# Binder notes: a VOC family protein from Bacteroidota

Target sequence: MKSIEVIMIPVKDRQKAKEFYLKLGYHVVIEASDPHGEPWIQMGLPEGEATISLAGFHAVVCETDNIEKEAQEFSAKGIQVGKIDDTPWGRFAWIKDLDGNGVCLHQKNS

Starting binder sequence: GIEASVEEENGEEVLVFKKLEDGKVILETRIYINEKEDSIKAEMTRPPGVPVSDEKIEFLKYAAMLGLYFYLKQNQ

Computed backbone of the complex, before any changes:
């Protein structure tokens, strides 16, 4: 793992949380409407690389240069690594820690 | 697993996320990106009569949100 790209922060009310983080100096990176749920909100800082996602559970999304190699190494240590999903914006695999928090491996497209 | 793709509908880019179990689509999320209106809308559908847990529904939503973020970032 090289870096943290996204931190999912569990919040009770996404609009109230958005206003709180705006006061801290965050700006909205993505806001998407969902007619059957709360809006999807991701926020960042002007000079930071990592962003936060206002979500229902806690997770970290981490960049890797070689998702297959790391998945194999973690599995050899007894860590259960989810299936690698190939998408047009990279490859993803999910891990749950001992408390059920998420760790996501993300490999960018070459 | 999740299958993801980029489609176009009526001049809008659409990100499509499908959750598969046993080779069957059990959930689909579509994200419509309208650059002219500066709007992004999400829609989720499920096959009639297929029970899907709230956990699976929420997971696909977060996977789609991540996909949206990284899609937009790589196209800057």
């Amino acid at each position: 793992m090289k870096s943290i790209e996204v931190i999912m922060i569990p919040v009770k009310d996404r609009q109230k949380a958005k206003e709180f983080y705006l006061k801290l100096g965050y700006h909205v990176v993505i806001e998407a409407s969902d007619p059957h749920g709360e809006p999807w909100i991701q926020m960042g800082l002007p000079e930071g690389e990592a962003t936060i996602s206002l979500a229902g559970f806690h997770a970290v999304v981490c960049e890797t240069d070689n998702i297959e190699k790391e998945a194999q190494e973690f599995s050899a240590k007894g860590i259960q690594v989810g299936k690698i999903d190939d998408t047009p914006w990279g490859r993803f695999a999910w891990i749950k820690d001992l408390d059920g928090n998420g760790v996501c491996l993300h490999q960018k497209n070459s | 697993g999740i299958e993801a793709s980029v489609e176009e509908e009526n001049g809008e880019e659409v990100l499509v996320f499908k959750k598969l179990e046993d080779g069957k689509v059990i959930l689909e999320t579509r994200i419509y990106i309208n650059e002219k209106e500066d709007s992004i809308k999400a829609e989720m559908t499920r096959p009639p009569g297929v029970p899907v847990s709230d956990e699976k529904i929420e997971f696909l939503k977060y996977a789609a949100m991540l996909g949206l973020y990284f899609y937009l970032k790589q196209n800057q």

The target is a VOC (vicinal oxygen chelate) family protein, and the binder is a 76-residue minibinder. All of this is computational: the structures are modelled, and each design is called better or worse by an interface score from a structure prediction model, not by an assay.

## The site

The target's site is largely nonpolar. V6, M8, V29, I30, A32 and V61 lie in its strands, with the aromatics W40, F92 and W94. F57 and W89 sit in loops, as do P35 and P88. Charged residues are mixed in, among them E5, D34, E49 and D85.

The starting binder meets this surface with four strands and one long helix. On the helix, Y69 touches target V6, V29, I30, Q42 and T51, while F70 touches E5, V61, W89, F92 and H106. Strand residues I2, A4, L15 and F17 lie near D85, T87 and W89, and T29, I31, I40 and A42 lie near W40, A32 and S33.

Each design below mutates the parent, the best binder so far. A mutation is carried forward only when its design beats the parent.

## Strand 2 and the end of the helix

The first design combines L15K on strand 2 with L68M on the helix. It is expected to be a much weaker binder, so the parent stays. In the parent, L15 rests against target W89 and L68 against I30; the mutant has no reliable predicted placement for either contact. Lysine's charge may suit W89 less well than leucine did, but the two mutations are not separated.

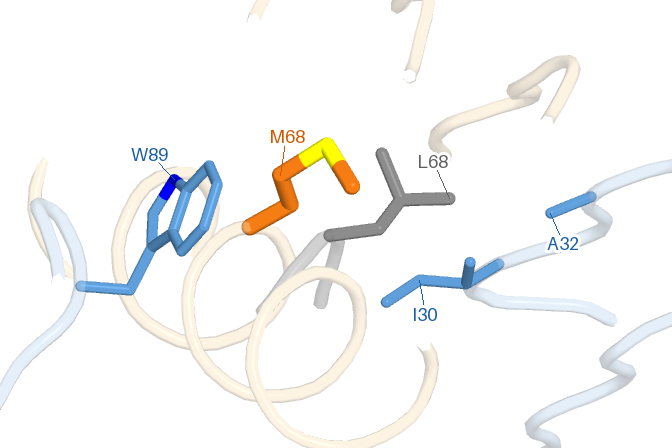
Binder L68M, with the old side chain in gray, the new one in orange and target residues I30, A32 and W89 in blue. The close-ups each come from a single predicted structure, whose polar contacts are dashed; the discussion ignores those that don't recur across predictions.

Next come F70H, Y71K and L72Q, three neighbors near the end of the helix. Together they are computed to be highly unfavorable, and none is kept. The parent's F70 sits among E5, V61, W89, F92 and H106 of the target, Y71 meets W89, and L72 meets I30. No trustworthy pose replaces these contacts. All three new side chains are more polar or charged, a plausible handicap on so nonpolar a surface.

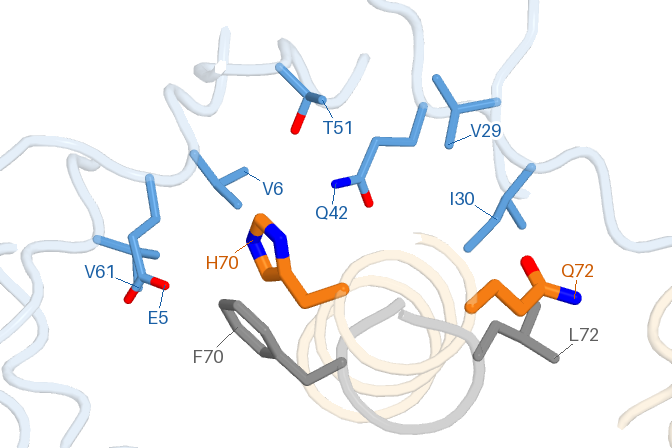
Binder F70H and L72Q laid onto the earlier pose, near target E5, V6, V29, I30, Q42, T51 and V61.

T29I on strand 3 is paired with F59H on the helix. The predicted binding is about level with the parent, which is retained. T29 had touched target W40 and F59 had touched W94; I29 and H59 each keep only a trace of those contacts, and K61 also leaves W40. These contacts may therefore contribute little on their own.

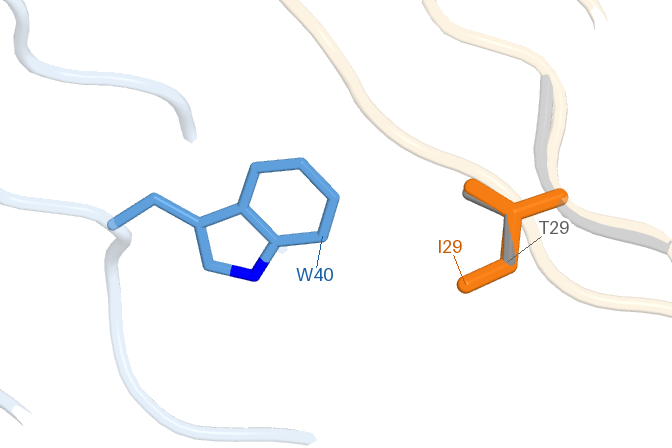
Binder T29I beside target W40.

Y69M and F70R change the two helix residues with the broadest contacts. The pair is expected to bind far more weakly, and the parent is unchanged. Y69 had covered V6, V29, I30, Q42 and T51 of the target, and F70 its own group around F92 and W89. The mutant's pose is too uncertain to show what replaces them. Arginine brings a charge where phenylalanine met mostly nonpolar side chains, which may be part of the cost.

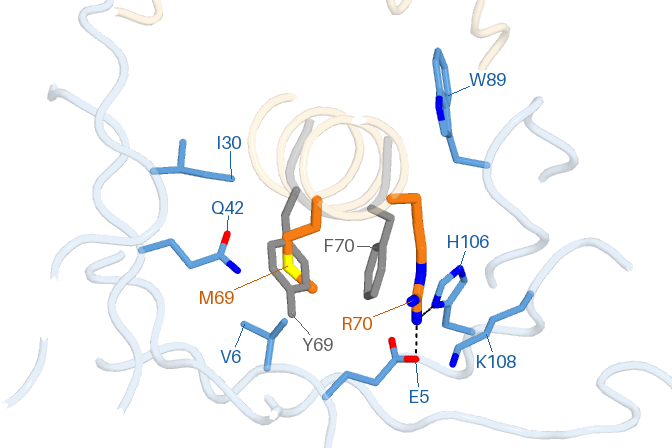
Binder Y69M and F70R near target E5, V6, I30, Q42, W89, H106 and K108.

## The middle of the helix

Y62V and A63M sit side by side on the helix. This design is computed to be favorable and becomes the new parent. Y62 had touched target M8, A55 and F57, with hydrogen bonds to R14 and to the backbone of G56. V62 gives up both bonds but stays on M8 and F57 and adds W94. A63 had no lasting contact, whereas M63 reaches F92 and W94. Nearby, E58 now hydrogen-bonds to the G56 backbone, while F70 leaves V61. The added nonpolar contact with the aromatics may help, though neither mutation is tested alone.

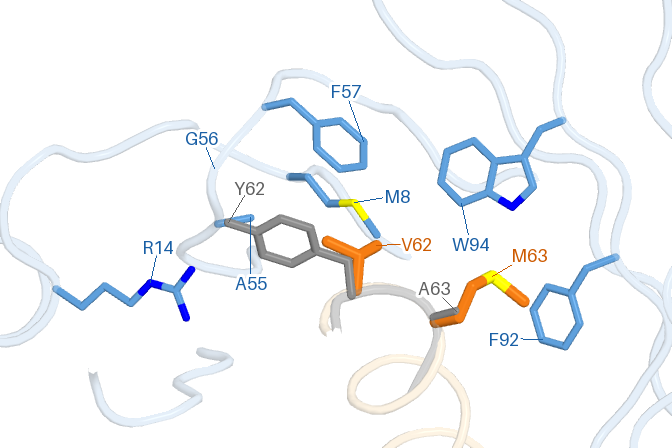
Binder Y62V and A63M near target M8, R14, A55, G56, F57, F92 and W94.

M65W, G67S and Y69K follow, all on the helix. The trio is expected to be a weaker binder and is dropped. The binder shifts on the target. W65 trades W40 for V29, Q42 and T51, with a hydrogen bond to T51, and S67 settles on W89. K69 leaves its broad patch for a salt bridge with E49. Strand residues I31 and I40 lose W40 and A32, though A42 gains I30 and M44 gains W40. One likely cost is a charged lysine in place of an aromatic that touched V6, V29 and I30.

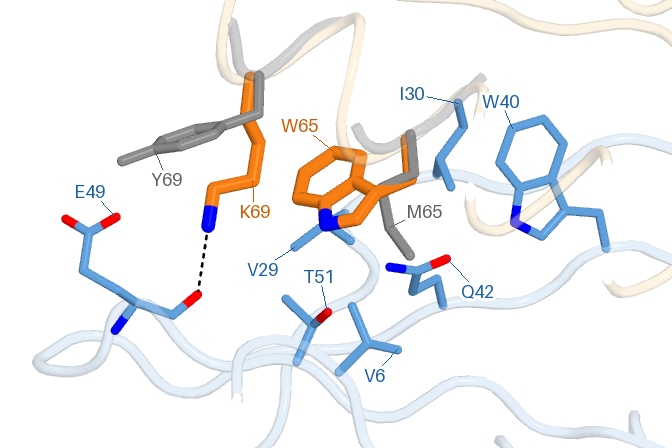
Binder M65W and Y69K, with the old binder laid onto the new pose, near target V6, V29, I30, W40, Q42, E49 and T51.

## Across the strands and the helix

F17W, I40V and F70G span strand 2, strand 4 and the helix. The set is computed to be unfavorable, and the parent stands. W17 remains on target W89, but V40 loses A32 and its backbone bonds with S33, pairing with E31 instead. G70 touches nothing lasting, where F70 had met E5, W89, F92 and H106. The pose shifts, and L15 and I31 lose their tryptophan contacts. Glycine has no side chain to fill the place of phenylalanine, which probably hurts.

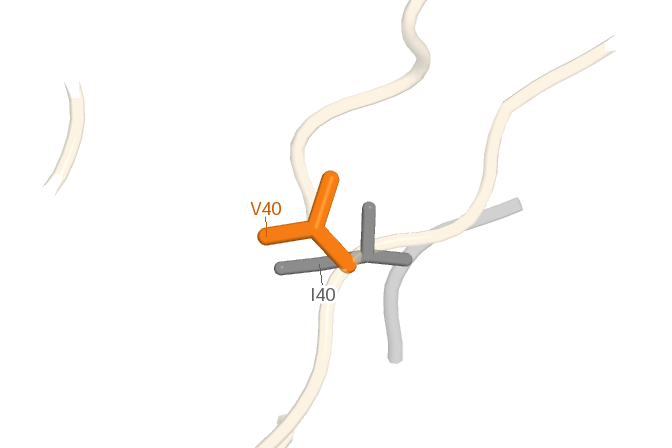
Binder I40V, with the old binder laid onto the new pose and no target residue close enough to be drawn.

F70P and L72Y return to the end of the helix. The prediction is a much weaker binder, so neither mutation is kept. F70's contacts with E5, W89, F92 and H106, and L72's with I30, have no dependable counterpart in the mutant. Proline fits poorly inside a helix, a likely problem at position 70, but L72Y could also contribute.

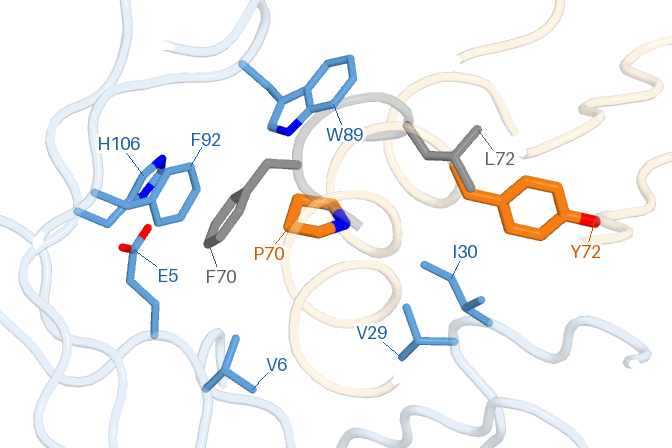
Binder F70P and L72Y laid onto the earlier pose, near target E5, V6, V29, I30, W89, F92 and H106.

F17V on strand 2 is combined with K61V on the helix. The pair is expected to be a stronger binder and becomes the parent. V17 still rests on target W89. V61 keeps W40 but gives up the salt bridge K61 made with D34. Elsewhere F70 regains V61, and Q74 hydrogen-bonds to the backbone of P88, while I40 loses a backbone bond to S33. An uncharged side chain may suit W40 better, but the pair is not split.

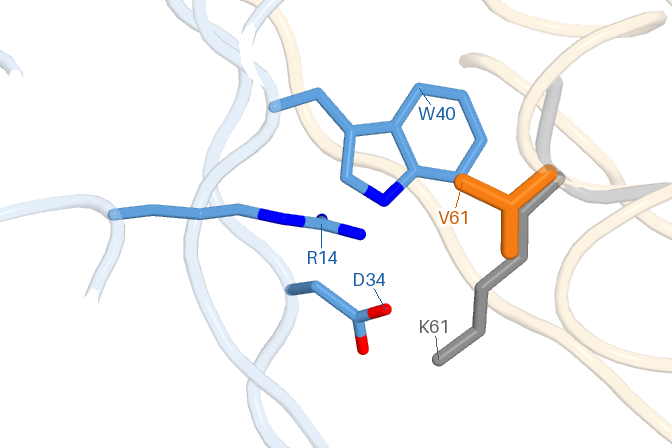
Binder K61V near target R14, D34 and W40.

I57V, near the start of the helix, is tested alone. It is computed to be favorable and is carried forward. I57 had no lasting contact, and V57 only grazes target H36. The larger changes are on the strands: A42 gains D34 and P35, T29 moves from W40 to P35, I31 leaves W40, and I40 loses its backbone bonding with S33. With gains and losses mixed, the contacts do not explain the improvement.

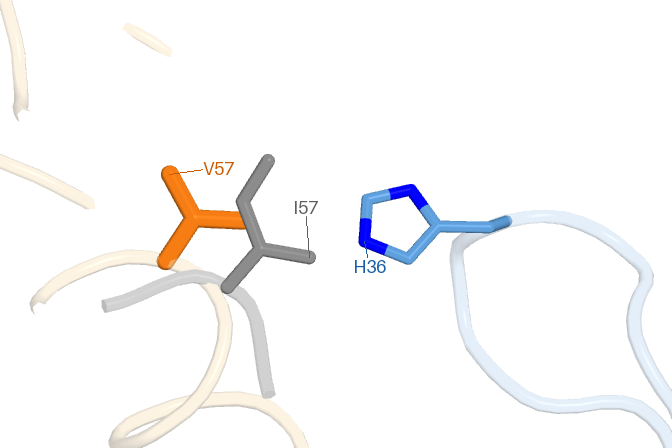
Binder I57V near target H36.

## Strand 1 and the end of the helix

V6I on strand 1 accompanies L72P on the helix. Together they are expected to bind far more weakly, leaving the parent in place. I6 keeps target P88 and adds W89, while P72 loses the faint touch L72 had on I30. I2 loses its backbone hydrogen bond to D85, T29 leaves P35, and L66 leaves W94. Proline's poor fit in a helix is a reasonable suspect, though not an isolated one.

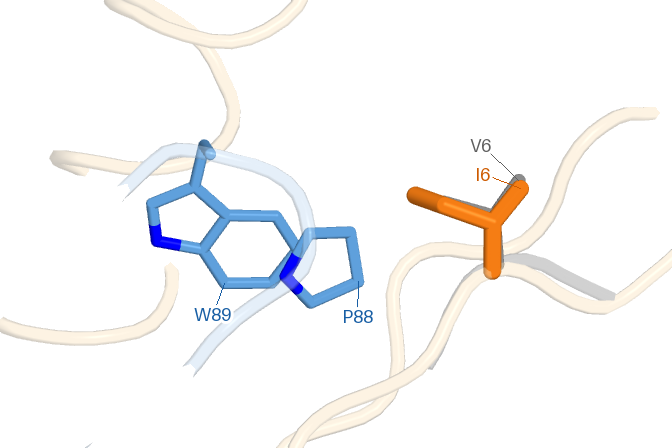
Binder V6I near target P88 and W89.

I2L is a single mutation on strand 1. It is computed to be unfavorable and is not adopted. L2 still touches target D85, but the backbone hydrogen bond to D85 is gone. K73 also moves away from K108, a like charge, which ought to help if anything. The lost bond may contribute, but the contacts give only a partial account.

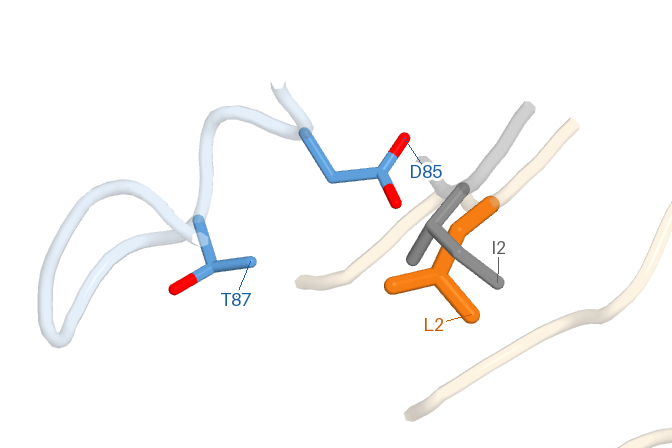
Binder I2L near target D85 and T87.

A4L, F70Y and K73R come as a set. The result is a much weaker predicted binder, and the parent remains. L4 keeps T87 and W89 of the target and adds P88. Y70 gains a hydrogen bond to E5 but loses V61. R73 only brushes E49, with which K73 had a salt bridge. V17 leaves W89, and T29 leaves P35. The extra hydroxyl of tyrosine may be unwelcome among the nonpolar neighbors of F70, but the three mutations are not separated.

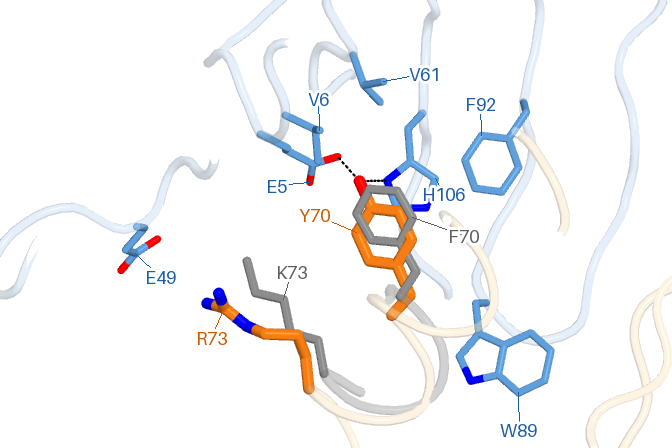
Binder F70Y and K73R near target E5, V6, E49, V61, W89, F92 and H106.

A4D, M44L and F70W touch strand 1, strand 4 and the helix. The combination is expected to be far weaker and is set aside. A4 had met target T87 and W89, M44 had met P35, and F70 its usual five residues; the mutant offers no pose firm enough to compare. Tryptophan is larger than phenylalanine and aspartate adds a charge, so either could be at fault.

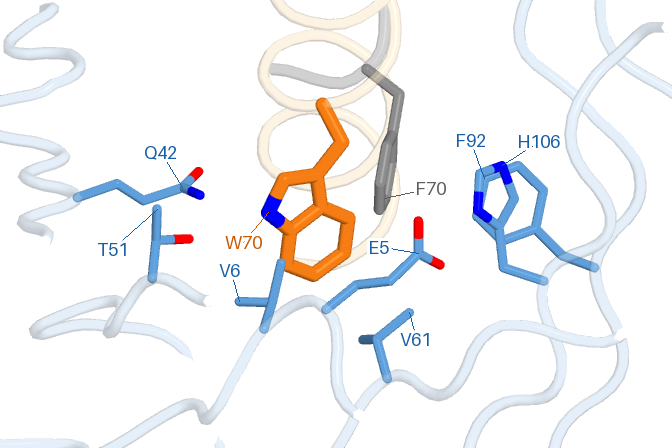
Binder F70W laid onto the earlier pose, near target E5, V6, Q42, T51, V61, F92 and H106.

L72A stands alone. It is computed to be strongly unfavorable, so leucine stays. L72 had only grazed target I30, and A72 does not reach it. On the strands, V6 loses P88, T29 loses P35 and A42 loses D34, while I40 gains backbone bonds with V29 and E31. The smaller side chain clearly matters to the prediction, but so slight a direct contact does not explain so large a drop.

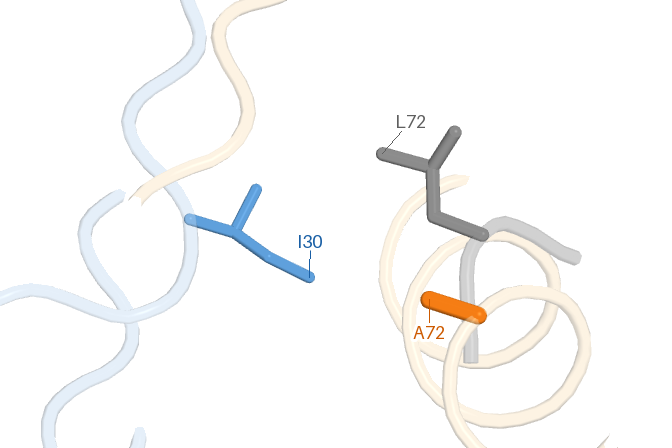
Binder L72A near target I30.

## Strand 3 and the face of the helix

K19E, T29V and D38N are all on the strands. This design is expected to be a stronger binder and becomes the parent. Positions 19 and 38 have no lasting target contact before or after. V29 stays on target P35, as T29 did. L66 gains W40, and K73 loses its salt bridge with E49. Valine is less polar than threonine and may suit proline better, but the gain cannot be assigned to one mutation.

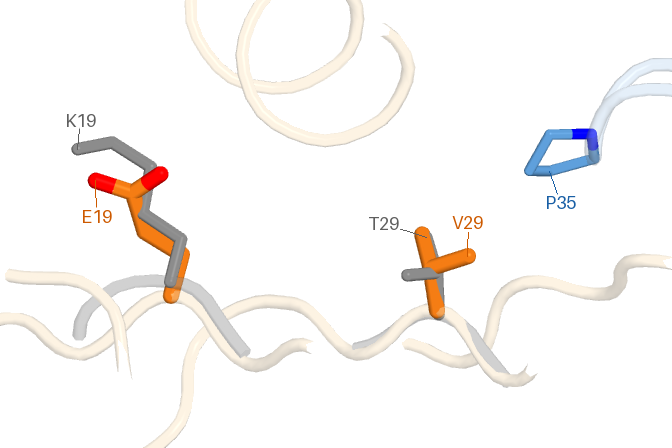
Binder K19E and T29V near target P35.

V29I, V57I and F59E are tried together. They are computed to be neutral, and the parent is kept. I29 still meets target P35, and I57 still grazes H36. E59 gives up W94 for a faint approach to K96. I40 and A42 gain backbone bonding with S33, while V61 loses D34. As with histidine earlier, losing the W94 contact at position 59 brings no clear penalty.

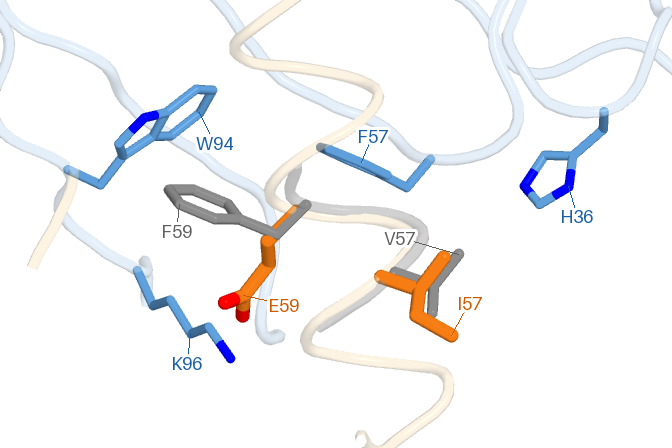
Binder V57I and F59E near target H36, F57, W94 and K96.

I2L is now retested in the newer parent. This time the predicted binding is essentially unchanged, and isoleucine is retained. L2 again touches target D85 without the backbone hydrogen bond, and L66 leaves W94. Losing that bond evidently does not settle the outcome by itself.

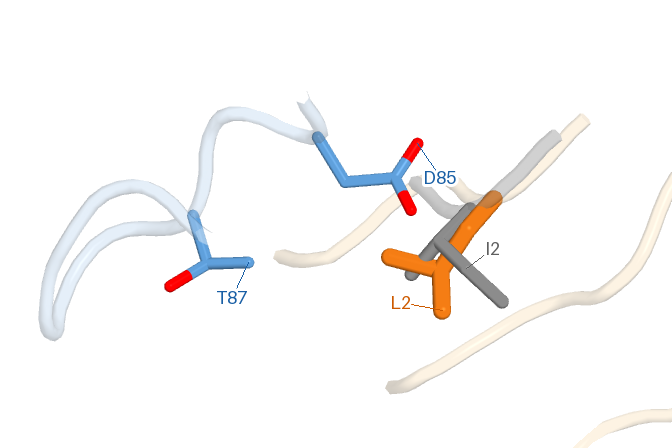
Binder I2L in the newer parent, near target D85 and T87.

M63I and M65V shorten two side chains on the helix. The pair is expected to be a much weaker binder and is rejected. I63 keeps target W94 but loses F92; V65 keeps W40 but loses D34. V62 and L66 also leave W40, though L66 gains M8 and V61. Methionine's longer side chain may be what holds the wider contacts.

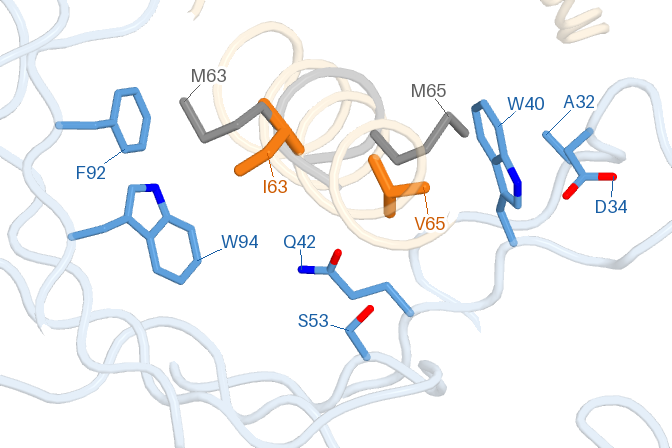
Binder M63I and M65V near target A32, D34, W40, Q42, S53, F92 and W94.

## The best design

The best design is the parent carrying F17V, K19E, T29V, D38N, I57V, K61V, Y62V and A63M. It is expected to be a far stronger binder than the start, with a confidently predicted interface.

Final binder sequence: GIEASVEEENGEEVLVVKELEDGKVILEVRIYINEKENSIKAEMTRPPGVPVSDEKVEFLVVMAMLGLYFYLKQNQ

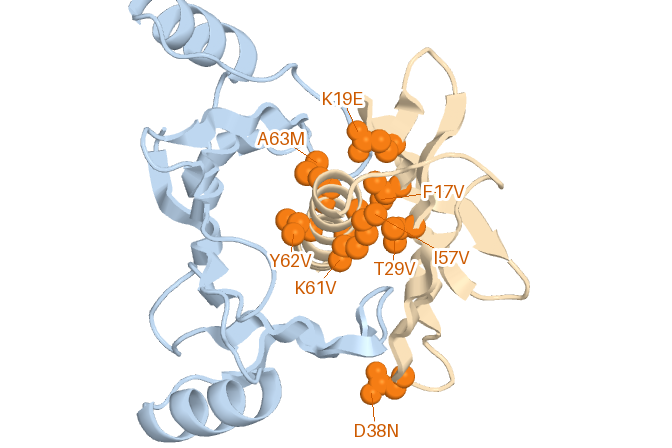
The whole final complex, with the target in pale blue, the binder in pale orange and the side chains that differ from the start as orange spheres.

## What this target wants

The predictions favor a nonpolar helix face. Position 70 is the most demanding: phenylalanine meets target E5, V61, W89, F92 and H106, and designs with histidine, arginine, glycine, proline, tyrosine or tryptophan there all fall behind, though always alongside other mutations. Y69 covers V6, V29 and I30, and is best left aromatic on present evidence. Leucine at 72 is worth keeping, since alanine alone is strongly unfavorable.

Further up the helix, the favored design has methionine at 63 for F92 and W94, valine at 62 for M8, W40 and F57, valine at 61 for D34 and P35, and methionine at 65 for D34 and W40. Shortening both methionines together is costly. Position 59 tolerates change, and valine at 57 helps when tested alone.

On the strands, small or nonpolar side chains serve well: A4 and V17 by W89, and V29 by P35. Isoleucine at 2 is a mild preference at most. The things to avoid are charge or extra polarity at the nonpolar contacts of the helix, and proline near its end.